# Mutations in a minibinder against TsaE

The target is tRNA threonylcarbamoyladenosine biosynthesis protein TsaE from Bacteroidota.

Target sequence: MDSILLKGLNDIDKAASKILSSIGENRIICFYGEMGAGKTTLIREICKKLGVTDVVTSPTFALVNEYTDENGTPVYHFDFYRIKQIDEVFDFGYEEYFYNPNAICLIEWPELVEPILPSEGVVDIYLKVNQDSSRVIEIVNKTEQ

Starting binder sequence: GLYERLAALRREHREVMDKSEAVFLNRDKMSEAEYQRRRAELIAHLKRVYAETEEVAALIAAQ

The predicted pose of the binder on its target:
């Protein structure tokens, strides 16, 4: 487990770099944290470092936004905030995204789809907001289990 | 004990997910009807394991 202390969202570049250096071969990256913790901002910075040139925003009704990095690698950004029942994810067809060996998945609100998350090959990112508005970012690599 | 049961359920969940991935990656070697049948069986299995895991986790939390 690695931890990064950020004084504010202005330090997000450092966090994105550390995350990318820590994920190894893992392709599924889950972001946990309260609304407003900085998950989408962090994901946007990660996508920038991967060479995604599109404007990265959280999905609305589609559950996923699809991008391509500088090498042609698919980058999928999920936001499950609006999921009411897990059956919506089964109907959505998560397998085409999560089981694509050549894609990177960046997932907001992964706790809402816990039963379809792989048990291995996942990196968990926890964003906690302190009372002084600083953030602690914890990086947990599940493949070591 | 409850912790041992939880560990067993987590192993079963991993096995179902591994099989789900294998079936998906090999879907081109079966008919669409066969793929959908296997997928439905795996989803049902996953839902059962998840519900049992939630039950055991709730019992542990109640201690």
């Amino acid at each position: 487990m690695d931890s990064i202390l950020l004084k504010g969202l202005n330090d997000i570049d450092k966090a994105a770099s550390k995350i990318l250096s820590s994920i190894g071969e893992n392709r599924i990256i889950c972001f946990y944290g309260e609304m407003g913790a900085g998950k989408t901002t962090l994901i946007r910075e990660i996508c920038k470092k991967l060479g995604v040139t599109d404007v990265v925003t959280s999905p609305t009704f589609a559950l996923v936004n699809e991008y391509t990095d500088e090498n042609g690698t698919p980058v999928y950004h999920f936001d499950f905030y609006r999921i009411k029942q897990i059956d919506e994810v089964f109907d959505f067809g998560y397998e085409e995204y999560f089981y694509n060996p050549n894609a990177i998945c960046l997932i907001e609100w992964p706790e809402l789809v816990e039963p379809i998350l792989p048990s291995e090959g996942v990196v968990d990112i926890y964003l906690k907001v302190n009372q002084d508005s600083s953030r602690v970012i914890e990086i947990v690599n599940k493949t070591e289990q | 004990g409850l912790y041992e049961r939880l560990a067993a359920l987590r192993r079963e969940h991993r096995e179902v997910m591994d099989k789900s991935e294998a079936v998906f990656l090999n879907r081109d070697k079966m008919s669409e009807a066969e793929y959908q049948r296997r997928r439905a069986e795996l989803i049902a299995h996953l839902k059962r394991v998840y519900a049992e895991t939630e039950e055991v986790a709730a019992l542990i939390a109640a201690q």

All structures and binding outcomes described here are computational predictions, not measurements.

## Contacts around target residues F90, E95 and Y99

The first variant carries F24->I in binder helix 1, where the phenylalanine lies against target E95, E96 and Y99. The mutation is predicted to weaken binding sharply, and the starting design remains the running best. No reliable bound structure emerges, suggesting that a branched aliphatic side chain cannot replace the flat ring.

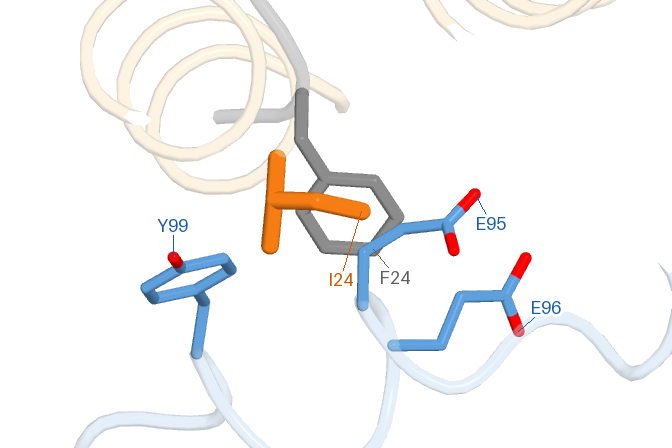
F24->I beside target E95, E96 and Y99, with the old side chain in gray, the new one in orange and target residues in blue. Here and below, any dashes link polar atoms that lie close in one sampled model; the discussion ignores those that don't recur across predictions.

S20->E/R39->I/I43->R alters both binder helices. S20 hydrogen-bonds to target Y99, while in helix 2, I43 rests on target F90 and R39 forms a hydrogen bond to the F90 backbone and a salt bridge with target E95. The combination is predicted to be strongly deleterious, and its binding mode is uncertain. Either the lost arginine or the new charges near aromatic target residues could be responsible.

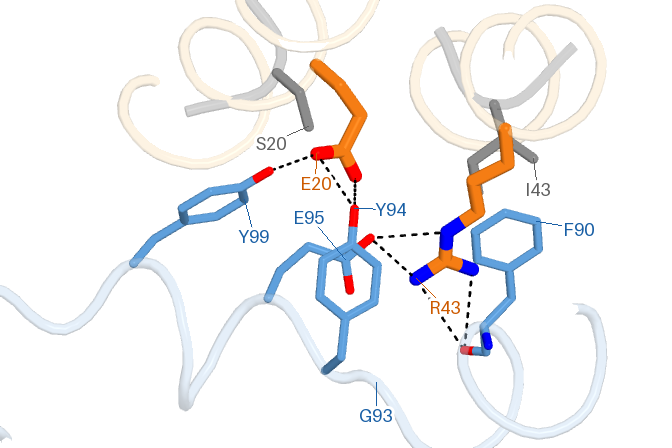
S20->E and I43->R with target F90, G93, Y94, E95 and Y99.

F24->K/L46->D/Y50->T replaces the ring beside target Y99 and two helix 2 residues: L46, which touches target F90 and P115, and Y50, which also meets P115. This variant is far inferior by the score and cannot be placed reliably on the target. Charging two hydrophobic contact positions is a plausible cause, though the individual effects are not separable.

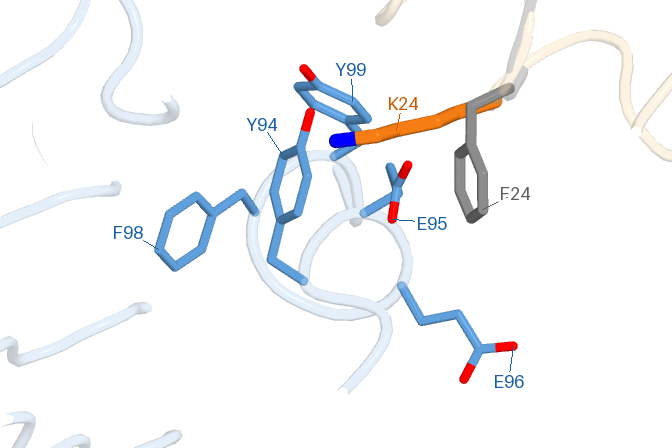
F24->K, overlaid on the earlier design's pose, with target Y94, E95, E96, F98 and Y99.

F24->Y adds a hydroxyl to the binder ring that contacts target E95, E96 and Y99. The mutation is predicted to be neutral and is not carried forward. Tyrosine keeps the same partners, which suggests that the aromatic ring is the useful feature and the hydroxyl adds little.

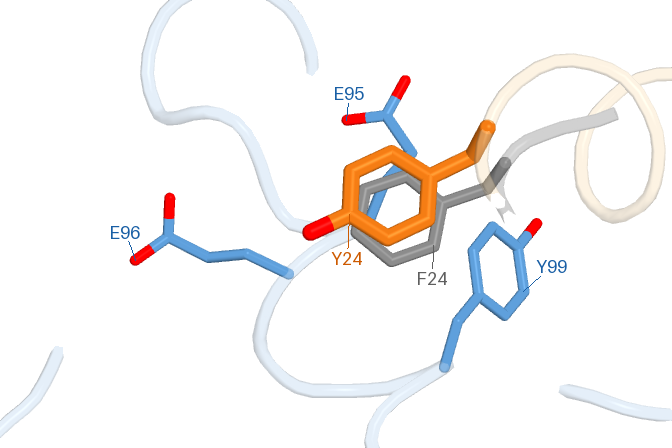
F24->Y next to target E95, E96 and Y99.

E21->I exchanges a helix 1 glutamate that leans on target Y99 for a nonpolar residue. Predicted binding is essentially unchanged, and the running best keeps E21. Isoleucine also touches Y99, so this contact probably does not depend on a negative charge.

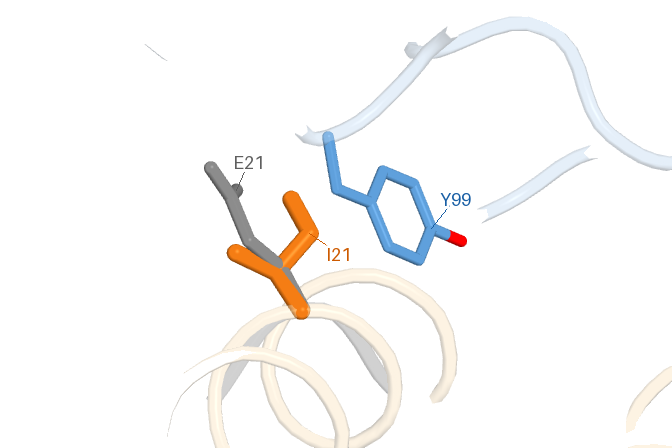
E21->I alongside target Y99.

M17->W/S20->W/E21->W places three tryptophans on helix 1, where M17 contacts target I116 and both S20 and E21 engage target Y99. Together they are predicted to impair binding severely. The complex is too uncertain to assign contacts, but so many large rings may crowd the helix away from the target.

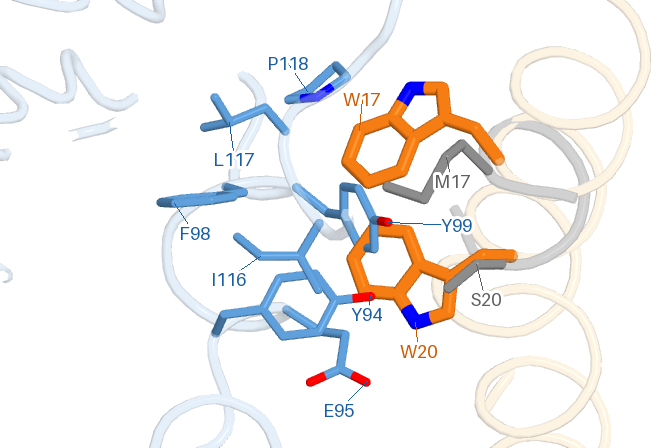
M17->W and S20->W, overlaid on the earlier design's pose, among target residues including Y94, Y99 and I116.

Y35->K changes a helix 2 tyrosine that only grazes target E95. The mutation is predicted to diminish binding greatly and leaves no dependable model of the complex. So slight a contact does not explain the result; the tyrosine may instead support the binder's own structure.

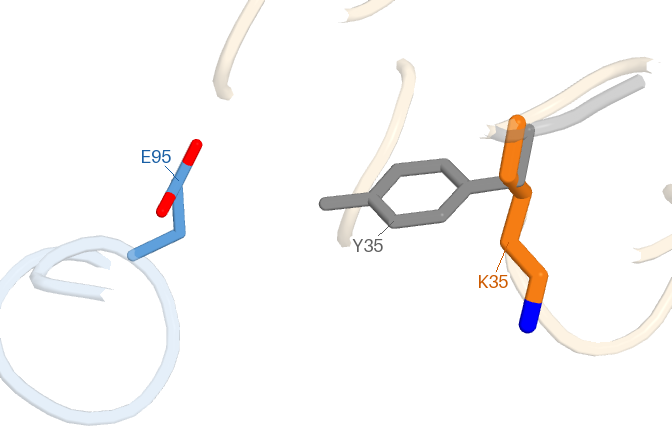
Y35->K near target E95, overlaid on the earlier design's pose.

F24->S puts a small polar residue in place of the ring spanning target E95, E96 and Y99. By the score, it is far inferior to the running best, and its placement is unresolved. Serine presumably covers too little of this surface, consistent with a preference for an aromatic residue at binder position 24.

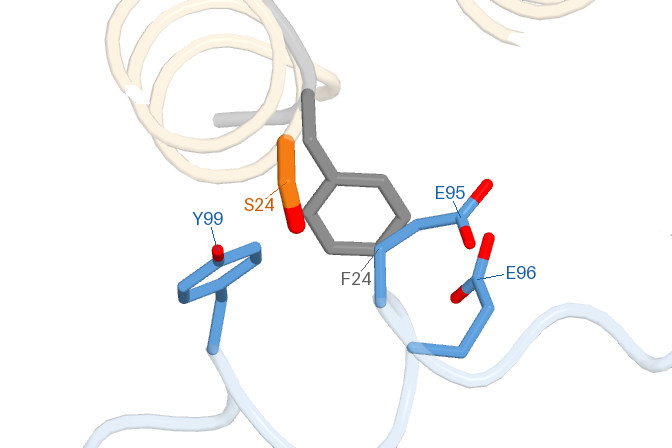
F24->S with target E95, E96 and Y99.

## The target backbone at F90 and P115

R14->K/F24->I/R39->Y changes a helix 1 arginine touching target S119, the ring beside target Y99, and the arginine linking target E95 to the F90 backbone. The set is predicted to be highly deleterious, with no trustworthy bound arrangement. F24->I alone already gives a large predicted loss, so little can be inferred about the other two mutations.

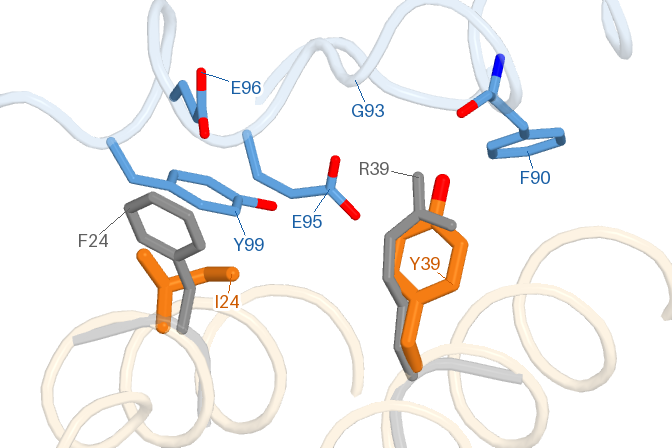
R39->Y and F24->I, overlaid on the earlier design's pose, with target F90, G93, E95, E96 and Y99.

R39->A trims to a methyl group the side chain that hydrogen-bonds to the target F90 backbone and pairs with E95. This single mutation is predicted to weaken binding greatly, and the binder has no well-defined position on the target. Alanine can make neither polar interaction, which points to R39 as an anchor of the interface.

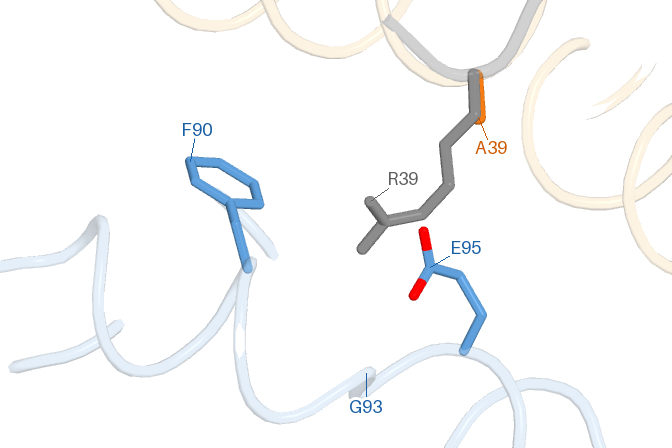
R39->A near target F90, G93 and E95, overlaid on the earlier design's pose.

H13->F replaces a helix 1 histidine that hydrogen-bonds to the backbone of target P115. The mutation is predicted to impair binding and is not kept. The phenylalanine lies against target F90 and P115 without that bond. Elsewhere, binder R14 gains a hydrogen bond to the P115 backbone, and binder K47 switches its salt bridge from target D87 to D91. The added nonpolar contact apparently does not compensate for losing the polar one at position 13.

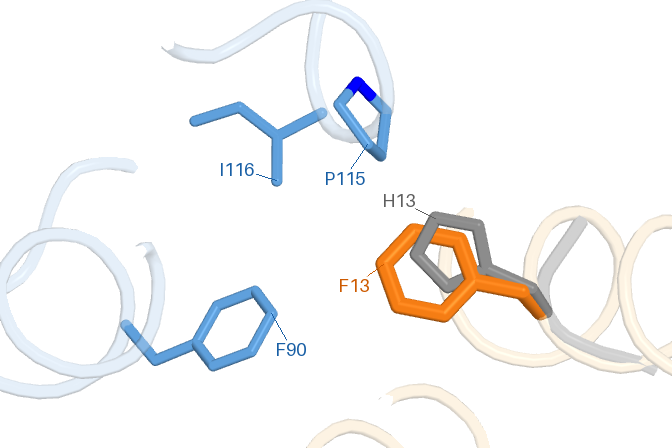
H13->F with target F90, P115 and I116, the old binder overlaid on the new pose.

R39->N substitutes a short, neutral amide for the arginine that reaches target E95 and the F90 backbone. It is predicted to diminish binding steeply, and no contacts can be assigned with confidence. Asparagine can donate hydrogen bonds, so polarity alone seems insufficient; arginine's length, charge or both probably matter.

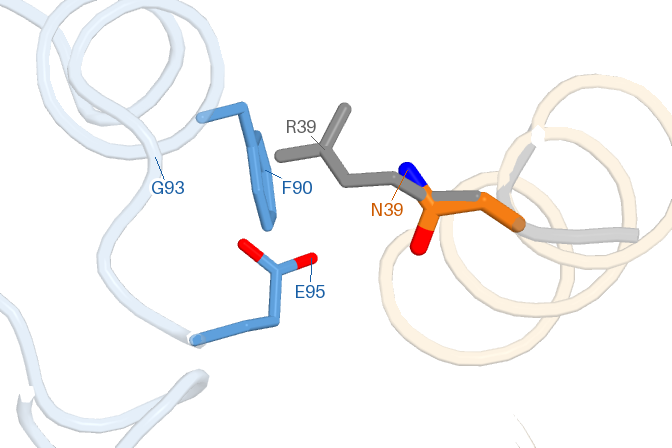
R39->N, overlaid on the earlier design's pose, beside target F90, G93 and E95.

E21->M/F24->S/L46->M changes two binder residues adjoining target Y99 and the leucine that meets target F90 and P115. The variant is far inferior by the score, and its bound geometry remains in doubt. F24->S could account for this alone, and the methionines evidently do not make up for the missing ring.

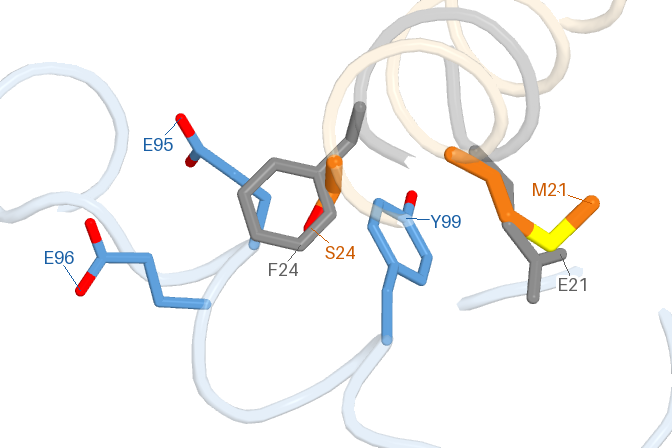
F24->S and E21->M with target E95, E96 and Y99.

H13->N puts a smaller amide in place of the histidine bonded to the target P115 backbone. The mutation is predicted to improve binding, and this variant becomes the running best. N13 keeps the hydrogen bond and also nestles against P115, while binder S20 gains a hydrogen bond to target Y94. Taken with H13->F, this suggests that a compact hydrogen-bond donor suits the site, perhaps by letting helix 1 seat more closely.

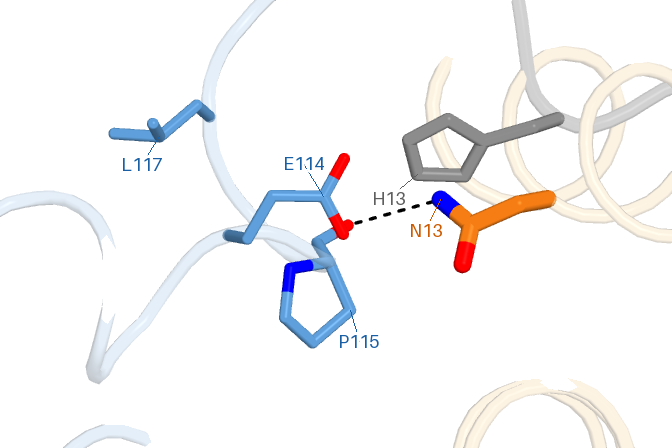
H13->N beside target E114, P115 and L117.

## The target surface from I86 to Y99

With N13 in place, Y35->N/R39->E/K47->R alters helix 2. Y35 brushes target E95, R39 engages E95 and the F90 backbone, and K47 pairs with target D87 while touching F90. The combination is predicted to impair binding heavily and yields no credible complex. A glutamate at position 39 would be expected to repel target E95, although the loss of Y35 may also contribute.

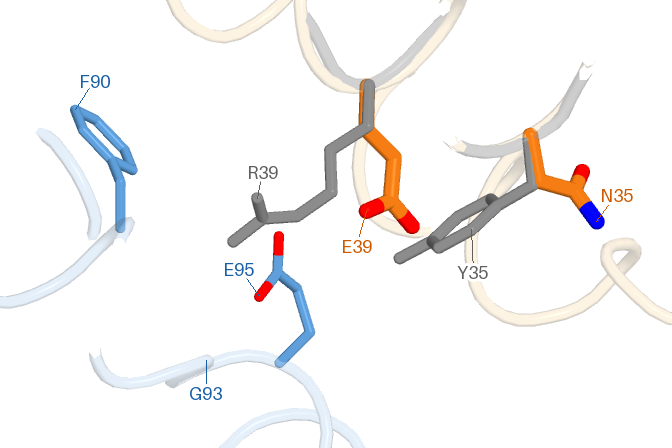
R39->E and Y35->N, overlaid on the earlier design's pose, with target F90, G93 and E95.

S20->I/K47->N/Y50->I replaces the serine now bonded to target Y94, the lysine contacting target D87 and F90, and the tyrosine resting on target P115. The set is predicted to strengthen binding, and all three mutations join N13 in the running best. I20 fits against target F90 and E95, N47 hydrogen-bonds to D87 in place of the salt bridge, and I50 touches target I86 as well as P115. Binder M17 loses a contact with target Y94. Better nonpolar coverage of I86 and F90 may explain the gain, but no single mutation can be credited.

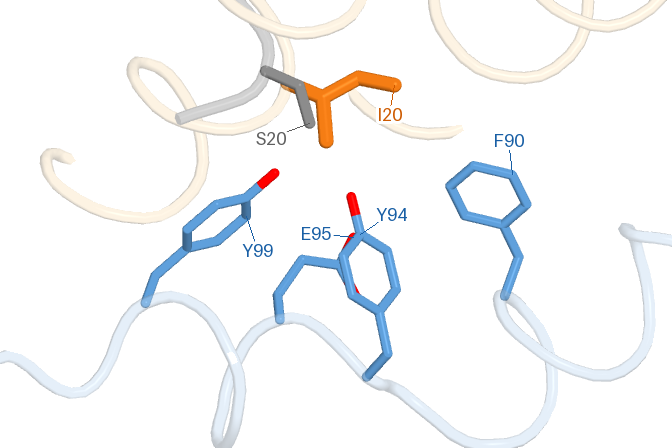
S20->I among target F90, Y94, E95 and Y99.

I20->R/E21->D/R39->M changes the isoleucine against target F90 and E95, the glutamate beside target Y99, and the arginine that also engages F90 and E95. This variant is predicted to be strongly deleterious, and its docking is uncertain. Methionine cannot reproduce the polar bonds of R39, and a long, charged residue at position 20 probably fits poorly beside F90.

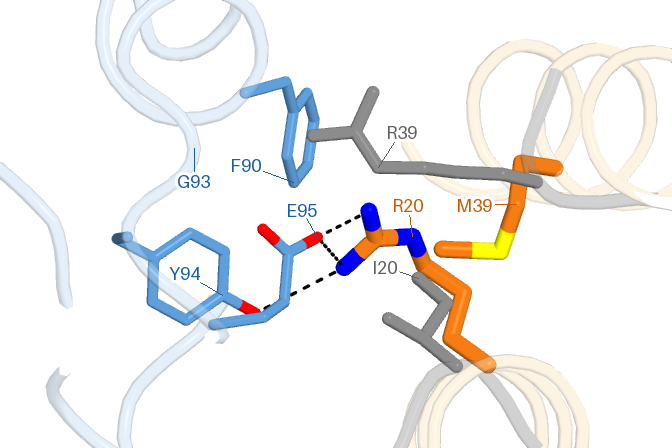
I20->R and R39->M with target F90, G93, Y94 and E95.

E21->Q/V23->L/K29->R makes three conservative changes. Binder E21 touches target Y99, whereas V23 in helix 1 and K29 in the loop have no persistent target partner. The set is predicted to be neutral, leaving the running best unchanged. Q21 still meets Y99, and L23 and R29 make no lasting contact. Binder R14 loses touch with target S119 and binder I20 with target F90, apparently at little net cost.

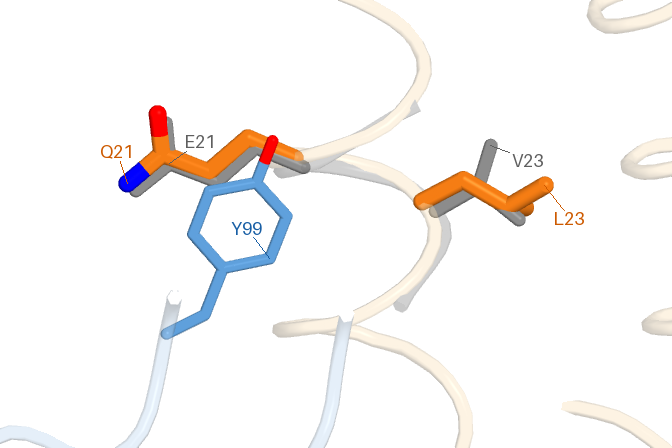
E21->Q and V23->L shown with target Y99.

## The interface as a whole

The overall best design carries H13->N/S20->I/K47->N/Y50->I. It is far superior to the starting design by the score, and its interface is predicted with confidence.

Final binder sequence: GLYERLAALRRENREVMDKIEAVFLNRDKMSEAEYQRRRAELIAHLNRVIAETEEVAALIAAQ

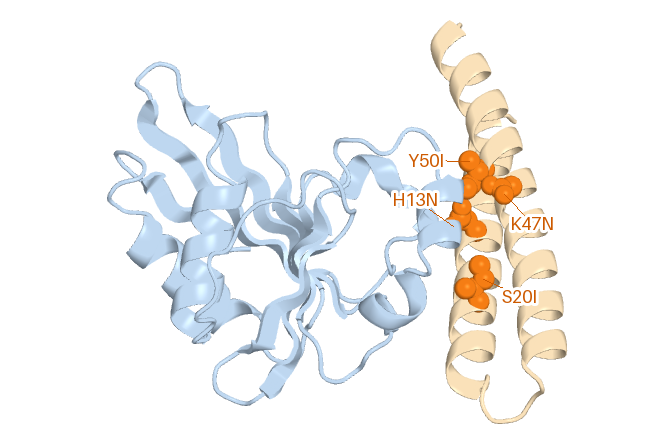
The final complex, with the target in pale blue, the binder in pale orange and side chains that differ from the start as orange spheres.

The predictions favor a binder built around an aromatic ring at position 24 and an arginine at position 39. Phenylalanine or tyrosine at 24 covers target E95, E96 and Y99, while R39 links the target F90 backbone to E95. At binder position 13, they favor a compact donor to the target P115 backbone, with asparagine ahead of histidine and phenylalanine behind both.

Around these anchors, the favored design sets nonpolar binder residues M17, I20, I43, L46 and I50 against the target patch of I86, F90, P115 and I116, with binder N47 bonding to target D87. The support for I20, N47 and I50 applies to them as a group. Binder position 21 is more permissive, accepting glutamate, isoleucine or glutamine beside target Y99.

The predictions disfavor a nonaromatic residue at binder position 24, every tested replacement of R39, and lysine in place of Y35, despite that tyrosine's marginal contact. New charges at positions 20, 43 and 46 and clustered tryptophans on helix 1 also accompany large predicted losses, although that evidence comes only from combined mutations.